An arginine on one of the target's strands sat between opposite charges: the starting nanobody met it with aspartates, yet also laid an arginine of its own against it. The target was a DUF2846 domain-containing protein from an unclassified Flagellimonas, or possibly one domain of it. All structures and outcomes here were computed rather than measured, and real binding may differ.

Target sequence: MKTTLITFCITLSLLGNTHLSANNGGIDPIQNARVYVYRPANLVGFAWVFNLKLNGEKYAKIRNGKYFVLSLKPGKTTFGIKKKEVTIDLEAGKTYYLRSFIQQGFYIGKLDLVEVTAPFAEQEFARKPMKLVAKE

Starting nanobody: QVQLQESGGGLVQAGGSLRLSCAASGSISSSTITDWDRQAPGKQRELVATIFSSGTADYADSVKGRFTISRDNAKNTVYLQMNSLKPEDTAVYYCNASYYDDSLQARRYWGQGTQVTVSS

Predicted structure:
């Protein structure tokens, strides 16, 4: 219901609206969740492009060694690649990290998508070269 | 609980430089990620630079080689050095940073933005 309000508030921030988070001791000025989607660099399957689905619909492409950042409305949201799904009840002002990767298997690698904690993701960003890209 | 204050925006000629600052105050916990986003009139907000707690930095392709993000932990301040500015860099620049709580969930705080205008 309030998607229009979120867009309106973003526009009004360019005009100096006094109702936006001017006194924001703990209230984020943006009503969306911020979601980092990343794929650590791996020589196995490096040319394979993962198709990220958002609530069942093709939404983005995830390339080896890349990441992008999403701004998504609060609420239950299902992220998927092939048959793997993660459902998160996204909260306004919170940040989430989704790790996509090829898990080494005995015969073939398996695609996986998992939510990880901020400390885990931060350690990976520090150790593994990943490049920021725009959502495709 | 955390307040972010941007400064250093303004009017500058194409080819010039500006340095933006983002000072954090309040109930500061460990920072995980600090970003600079920008939003030009009529465009969607875009991420331009990221610095992780390790000090590793990353940049959008449109600013790579021209912008440098850095952090001074003693001052709880993150900087964005913007060189070789172009008219297309004109935007409101927003500092935003995550700090995680006791449950290891990141909570993101935003500044109010600082205007950067690059004249041709």
């Amino acid at each position: 219901m309030k998607t229009t309000l979120i867009t309106f508030c973003i526009t009004l921030s360019l005009l100096g609206n006094t109702h936006l988070s001017a006194n924001n001791g703990g209230i984020d000025p943006i009503q969306n969740a911020r979601v980092y989607v990343y794929r650590p660099a791996n020589l196995v399957g490096f040319a394979w492009v993962f198709n990220l689905k958002l609530n069942g619909e093709k939404y983005a492409k995830i390339r080896n060694g890349k990441y992008f950042v999403l701004s998504l409305k609060p609420g239950k949201t299902t992220f998927g690649i092939k048959k793997k799904e993660v459902t998160i009840d996204l909260e306004a002002g919170k940040t989430y990290y989704l790790r996509s990767f090829i898990q080494q298997g005995f015969y073939i690698g398996k695609l996986d998508l998992v939510e990880v904690t901020a400390p885990f993701a931060e350690q990976e960003f520090a150790r593994k070269p990943m490049k920021l890209v725009a959502k495709e | 609980q955390v307040q972010l204050q941007e400064s250093g925006g303004g009017l500058v000629q194409a080819g010039g430089s500006l340095r933006l600052s983002c000072a954090a105050s309040g109930s500061i916990s460990s920072s995980t990620i600090t970003d600079w986003d920008r939003q030009a009139p009529g465009k969607q907000r875009e991420l331009v630079a990221t610095i992780f707690s390790s000090g590793t930095a990353d940049y959008a392709d449109s600013v790579k080689g021209r912008f440098t993000i850095s952090r001074d932990n003693a001052k709880n301040t993150v900087y964005l050095q913007m060189n070789s500015l172009k008219p297309e860099d004109t935007a409101v620049y927003y500092c935003n940073a995550s700090y995680y709580d006791d449950s290891l969930q990141a909570r993101r705080y935003w500044g109010q933005g600082t205007q950067v205008t690059v004249s041709s």

Numbering runs sequentially along each chain, not by an antibody scheme. That target arginine, Arg34, formed salt bridges with the binder's Asp35 and Asp37. The binder's CDR2 loop reached the target's Tyr67 and the helix carrying Glu122 and Phe125, while CDR3 paired its backbone with target Gly93 and Thr95. Each mutant was made by changing the binder in the best design so far.

The first mutant changed serine 31 to histidine, asparagine 96 to glutamate and arginine 107 to serine. The old residues only grazed the target's Glu122, Arg34 and Gly93, respectively. It came out behind in the prediction. No reliable pose emerged, and such faint contacts do not explain the loss.

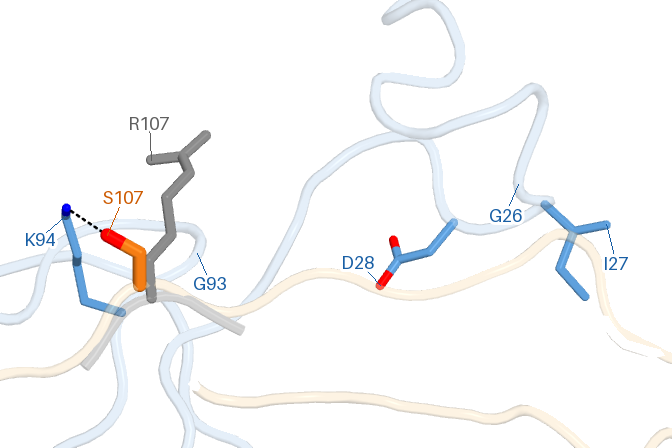
Arginine 107 to serine, with the old side chain in gray, the new one in orange and target residues, including Gly93 and Lys94, in blue. These views use one predicted model apiece and draw its polar contacts as dashes; a bond that most other predictions lack is treated as absent in the text.

Next came arginine 108 to leucine. The arginine lay against target Arg34, hydrogen-bonded to Tyr36 and Thr95, and paired its backbone with Gly93. This mutant underperformed in silico and could not be placed with confidence. Leucine removes a like-charge pairing, but its side chain cannot form hydrogen bonds, which probably mattered more.

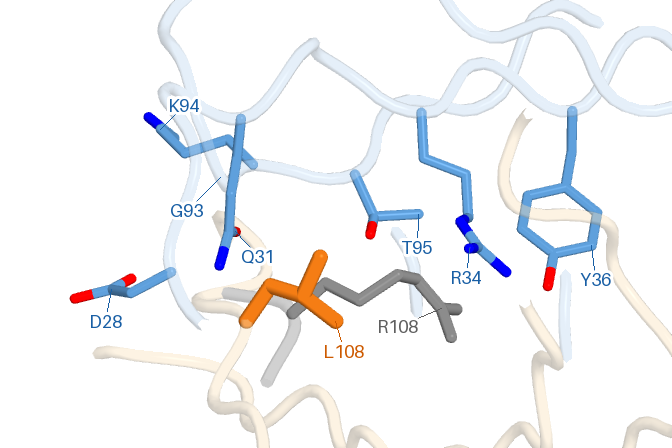
Arginine 108 to leucine, beside target Arg34, Tyr36 and Thr95.

Changing tyrosine 109 to arginine replaced a ring that rested on target Gly26. The change was predicted to diminish binding, and the pose became uncertain. Glycine leaves its backbone exposed, and a flat ring may cover that surface better than a flexible, charged chain.

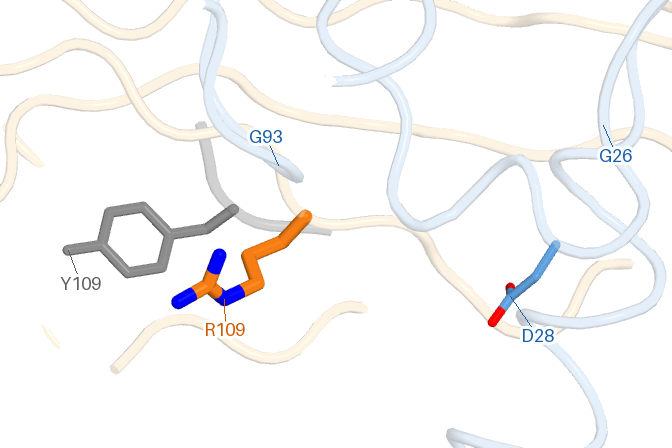
Tyrosine 109 to arginine, near target Gly26 and Asp28.

Aspartate 35 to tryptophan was paired with arginine 108 to glutamine. Both old residues contacted the target's Arg34 and Tyr36. By the model, the mutant was less likely to bind. It had no dependable pose. Trading a salt bridge for a bulky ring plausibly disrupted this polar cluster, though either change could have been responsible.

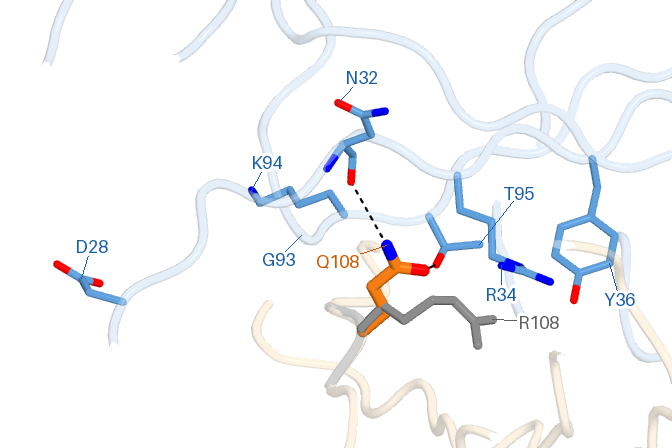
Arginine 108 to glutamine, with target Arg34, Tyr36 and Thr95.

In CDR2, phenylalanine 52 to leucine altered a side chain that packed against target Phe125. The prediction was about level, so the starting design stayed. Leucine still met Phe125 in a shifted pose, and the backbone of binder Ile33 gained a hydrogen bond to target Glu122. An aromatic ring seemed unnecessary here.

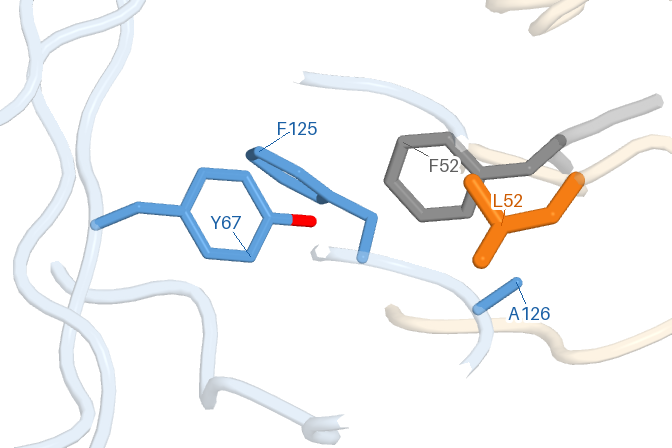
Phenylalanine 52 to leucine, with target Tyr67, Phe125 and Ala126.

Another mutant combined aspartate 35 to serine with aspartate 58 to glutamate. Asp35 had bonded to target Arg34 and Tyr36, and Asp58 to target Tyr67 and the backbone of Leu132. The pair came out behind in the prediction, without a trustworthy pose. Serine cannot keep the salt bridge, and glutamate may be too long for the old hydrogen bonds, but their effects were not separated.

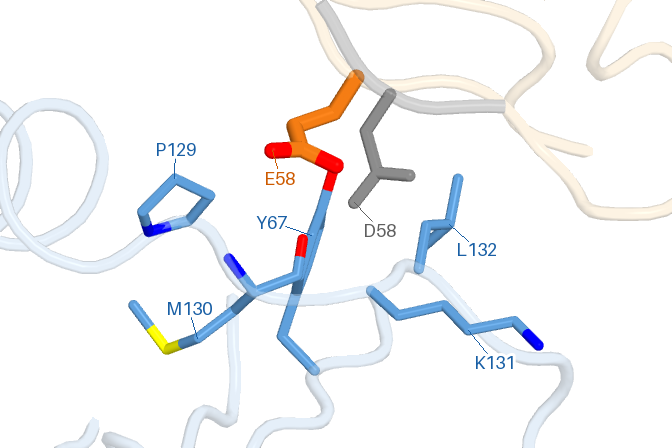
Aspartate 58 to glutamate, near target Tyr67, Lys131 and Leu132.

Serine 54 to glycine removed a small side chain lying against target Ala126. It made little difference in silico and was not kept. Glycine had no lasting contact, and as the pose moved, binder Ser53 lost a hydrogen bond to target Glu122 and binder Asp58 stopped packing against target Tyr67. Those contacts appeared dispensable in this setting.

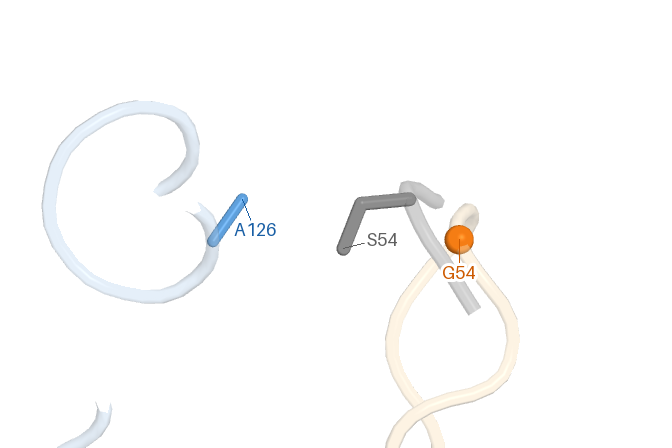
Serine 54 to glycine, beside target Ala126.

Phenylalanine 52 to alanine, serine 54 to glycine and serine 98 to glycine were then tried together. The first two old residues leaned on target Phe125 and Ala126, while Ser98 brushed target Thr95 and Tyr97. The mutant roughly tied with the starting design in the prediction and was set aside. In its shifted pose, Ala52 just reached target Glu122 and neither glycine held a contact, suggesting that these side chains carried little of the interface.

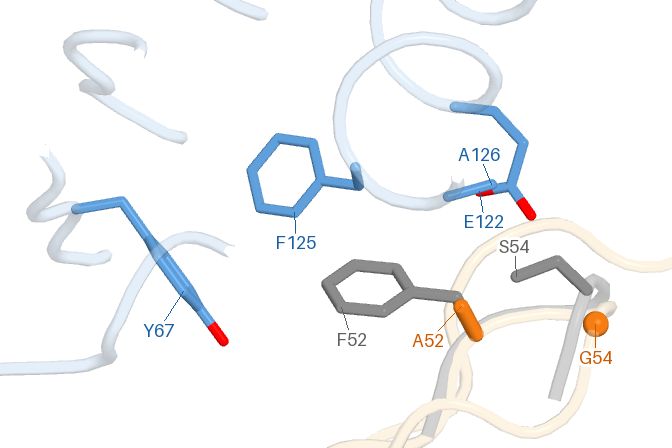
Phenylalanine 52 to alanine and serine 54 to glycine, with target Glu122, Phe125 and Ala126.

The next mutant changed phenylalanine 52 to proline, leucine 104 to glycine and alanine 106 to valine. On the target, the old residues had respectively packed against Phe125, grazed Pro119 and paired backbones with Thr95. It underperformed in silico, and its placement was unresolved. Proline may have distorted CDR2, or valine crowded the backbone pairing, but no single change could be blamed.

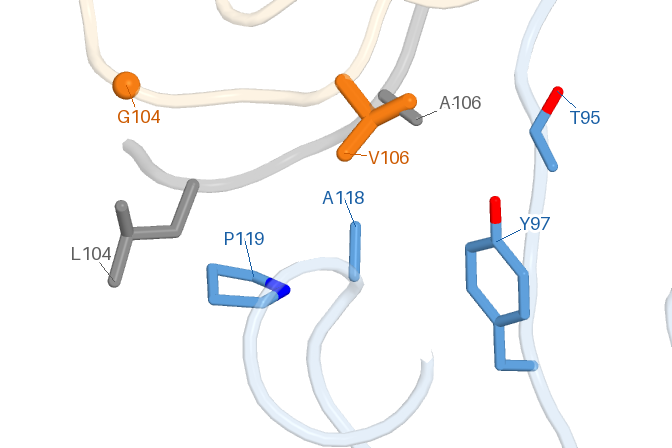
Alanine 106 to valine and leucine 104 to glycine, near target Thr95, Tyr97 and Pro119.

Threonine 56 to valine affected a residue in faint contact with target Phe125 and Ala126. This change was predicted to boost binding, and the mutant became the best design so far. The pose shifted, yet valine made no consistent contact. Swapping a hydroxyl for a methyl group may have influenced the loop, but the contacts do not explain the gain.

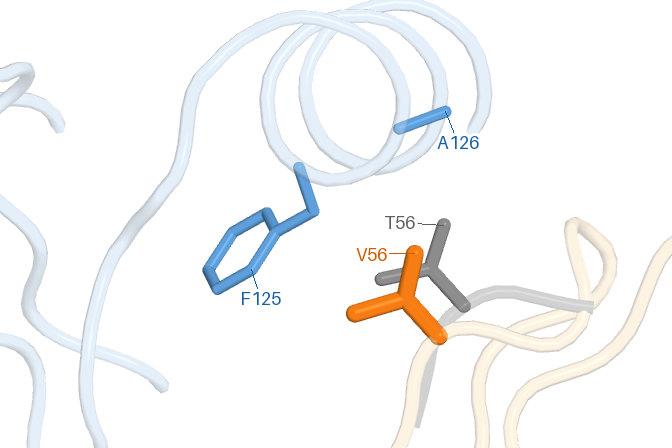
Threonine 56 to valine, with target Phe125 and Ala126.

On that background, serine 53 to isoleucine replaced a residue hydrogen-bonded to target Glu122. The mutant was less likely to bind, by the model, and was dropped. It gave no convincing pose. Since a bond from Ser53 had been lost earlier at little cost, the branched side chain may simply have fitted poorly in this version of the interface.

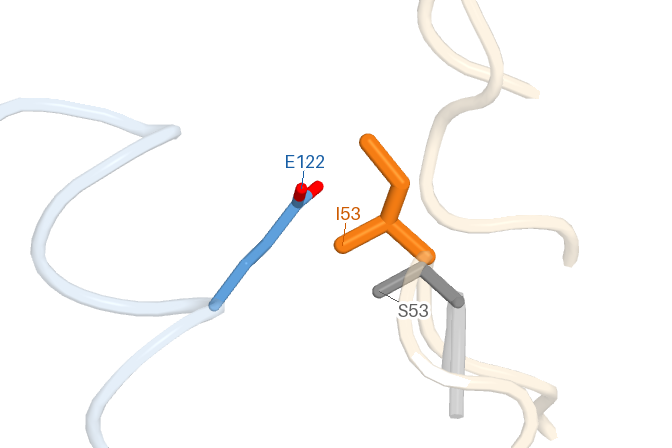
Serine 53 to isoleucine, beside target Glu122.

Isoleucine 33 to leucine, tyrosine 100 to proline and leucine 104 to glycine followed. Ile33 had contacted target Tyr97 and Glu122. Tyr100 had covered target Ala118 and Pro119 and bonded to Glu122, while Leu104 skimmed that same proline. The combination outperformed the best design so far in silico and was carried forward. In the shifted pose, Leu33 and Gly104 touched the target only lightly, and Pro100 had no steady partner. These thinner contacts do not account for the result, though proline and glycine might have reshaped CDR3.

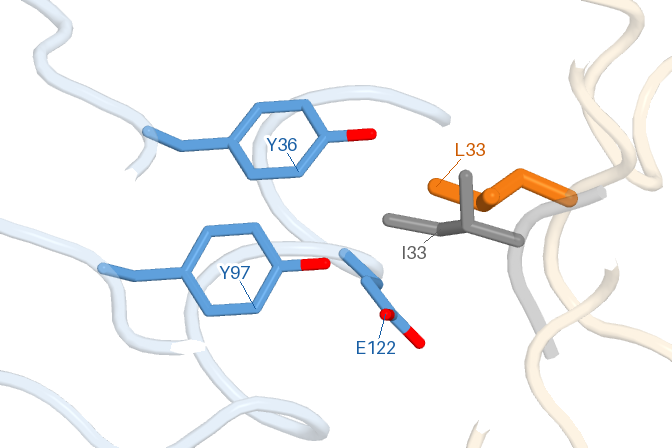
Isoleucine 33 to leucine, among target Tyr36, Tyr97 and Glu122.

Glutamine 105 to arginine changed a CDR3 residue with no regular target contact. It came out ahead in the prediction and was kept. The pose adjusted, with arginine lying against target Tyr96 and forming a salt bridge to Glu115. Its length and positive charge probably suited this spot, where an aromatic ring sits near an acid.

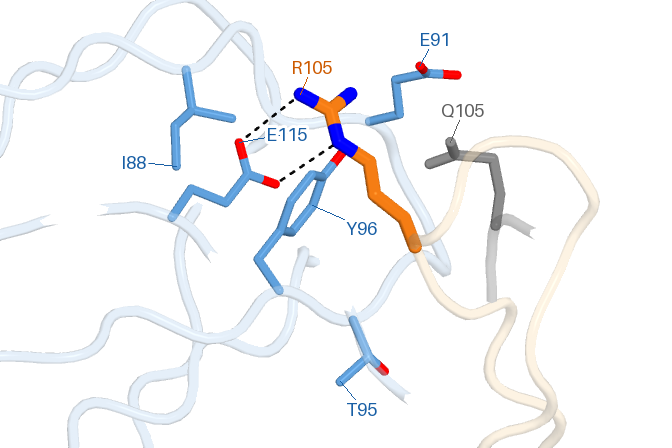
Glutamine 105 to arginine, with the old binder laid onto the new pose near target Tyr96 and Glu115.

Serine 53 to isoleucine then returned alongside alanine 57 to threonine and aspartate 101 to glutamate. Ser53 had hydrogen-bonded to target Glu122, Ala57 had no stable contact, and Asp101 formed a salt bridge with target Lys94. The model rated this mutant more likely to bind, making it the best design so far. Ile53 kept a backbone bond to Glu122 and packed against it, Glu101 added packing to the salt bridge, and Thr57 remained free of steady contacts. Either the intervening changes had made room for isoleucine, or its companions may have offset its cost.

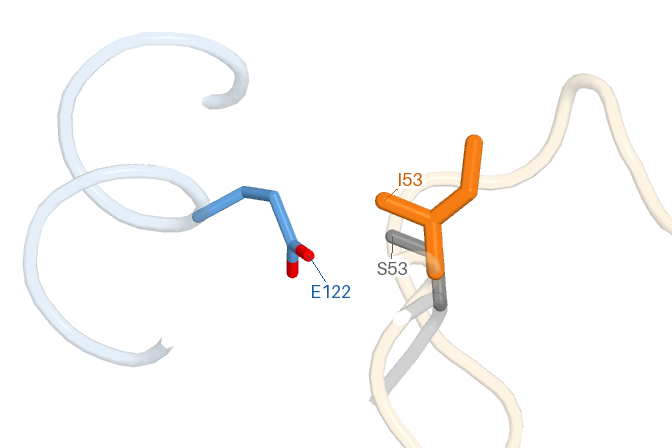
Serine 53 to isoleucine, shown with target Glu122.

Threonine 32 to alanine came with aspartate 102 to proline. Thr32 had brushed target Tyr97, Ala118 and Glu122, while Asp102 had no steady partner. Together they were predicted to boost binding, and both were retained. Neither new residue held a contact, but binder Asp58 gained a salt bridge to target Lys131. Less favorably, binder Ser54 lost a backbone bond to Glu122 and binder Arg45 approached target Arg34. The benefit may have been indirect, through loop shape.

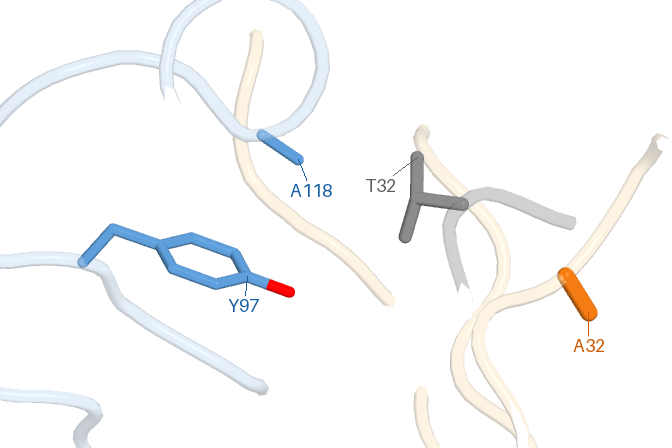
Threonine 32 to alanine, near target Tyr97 and Ala118.

Within CDR2, a mutant combined isoleucine 53 to arginine, valine 56 to isoleucine and aspartate 58 to asparagine. Ile53 had contacted target Glu122, Val56 grazed target Phe125 and Ala126, and Asp58 engaged target Tyr67, Lys131 and Leu132. Predicted binding hardly moved, and the changes were not adopted. Arg53 kept the Glu122 contacts and Ile56 settled against Ala126. Asn58 lost the salt bridge and the old hydrogen bonds but bonded to the backbone of target Met130, so gains and losses may have cancelled.

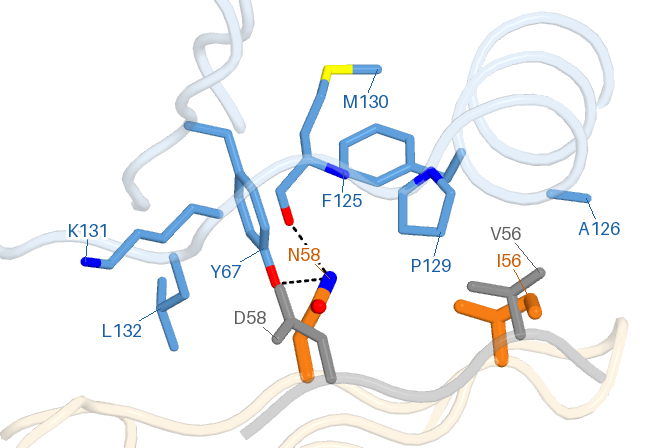
Aspartate 58 to asparagine and valine 56 to isoleucine, with target Tyr67, Ala126, Met130 and Lys131.

Asparagine 96 to proline was paired with glutamate 101 to phenylalanine. Asn96 had lightly touched target Arg34, and Glu101 held the salt bridge to target Lys94. The mutant came out far behind in the prediction, with no credible pose. Phenylalanine cannot pair with a lysine's charge as glutamate does, and proline could disturb the strand leading into CDR3, so either or both may have contributed.

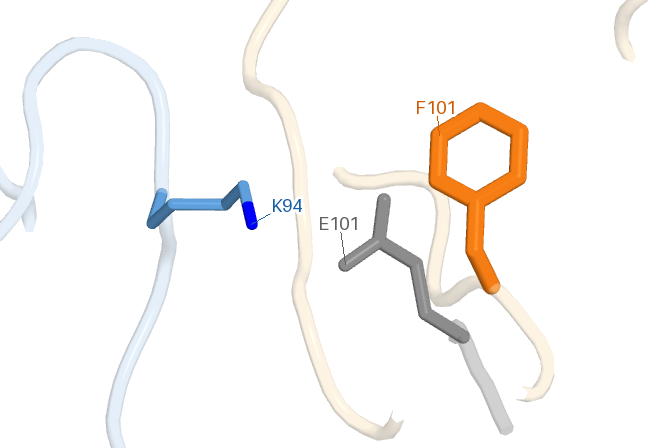
Glutamate 101 to phenylalanine, with the mutant laid onto the earlier design's pose beside target Lys94.

The best design overall was the one that added Ala32 and Pro102. It also carried Leu33, Ile53, Val56, Thr57, Pro100, Glu101, Gly104 and Arg105. It far outperformed the start in silico, with a confidently predicted interface.

Final sequence: QVQLQESGGGLVQAGGSLRLSCAASGSISSSALTDWDRQAPGKQRELVATIFISGVTDYADSVKGRFTISRDNAKNTVYLQMNSLKPEDTAVYYCNASYPEPSGRARRYWGQGTQVTVSS

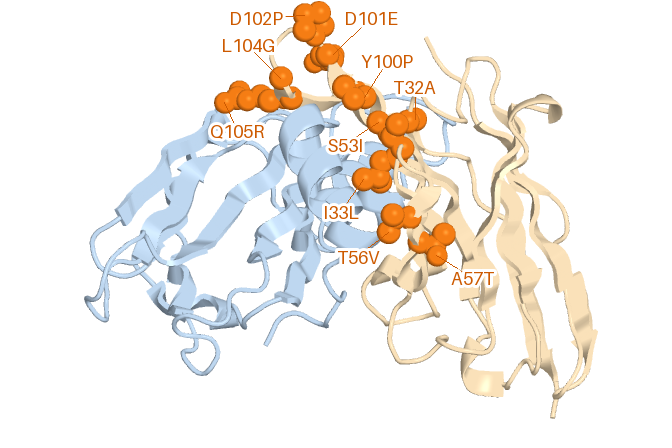
The whole final complex, with the target in pale blue, the binder in pale orange and side chains that differ from the start as orange spheres.

For this target, the predictions favored a polar core. Acidic side chains at binder positions 35 and 37 paired with target Arg34, while binder Arg108 hydrogen-bonded to target Tyr36 and Thr95. CDR3 made backbone bonds from positions 104, 106 and 108 to target Ala118, Thr95 and Gly93. Complementary charges flanked that stretch: an acid at 101 for target Lys94, and an arginine at 105 for target Tyr96 and Glu115, the clearest gain traceable to new contacts. A ring at 109 appeared to suit target Gly26.

CDR2 was more forgiving. Mutants with smaller side chains at 52 and 54, or asparagine at 58, held level. Valine was favored over threonine at 56, and isoleucine at 53 fared differently with the changes around it. Prolines at 100 and 102 appeared in improved designs, whereas those at 52 and 96 appeared in poorer ones, always with other changes. The predictions argued most directly against leucine at 108 and arginine at 109 and, with less certainty, against giving up the acids at 35 and 101.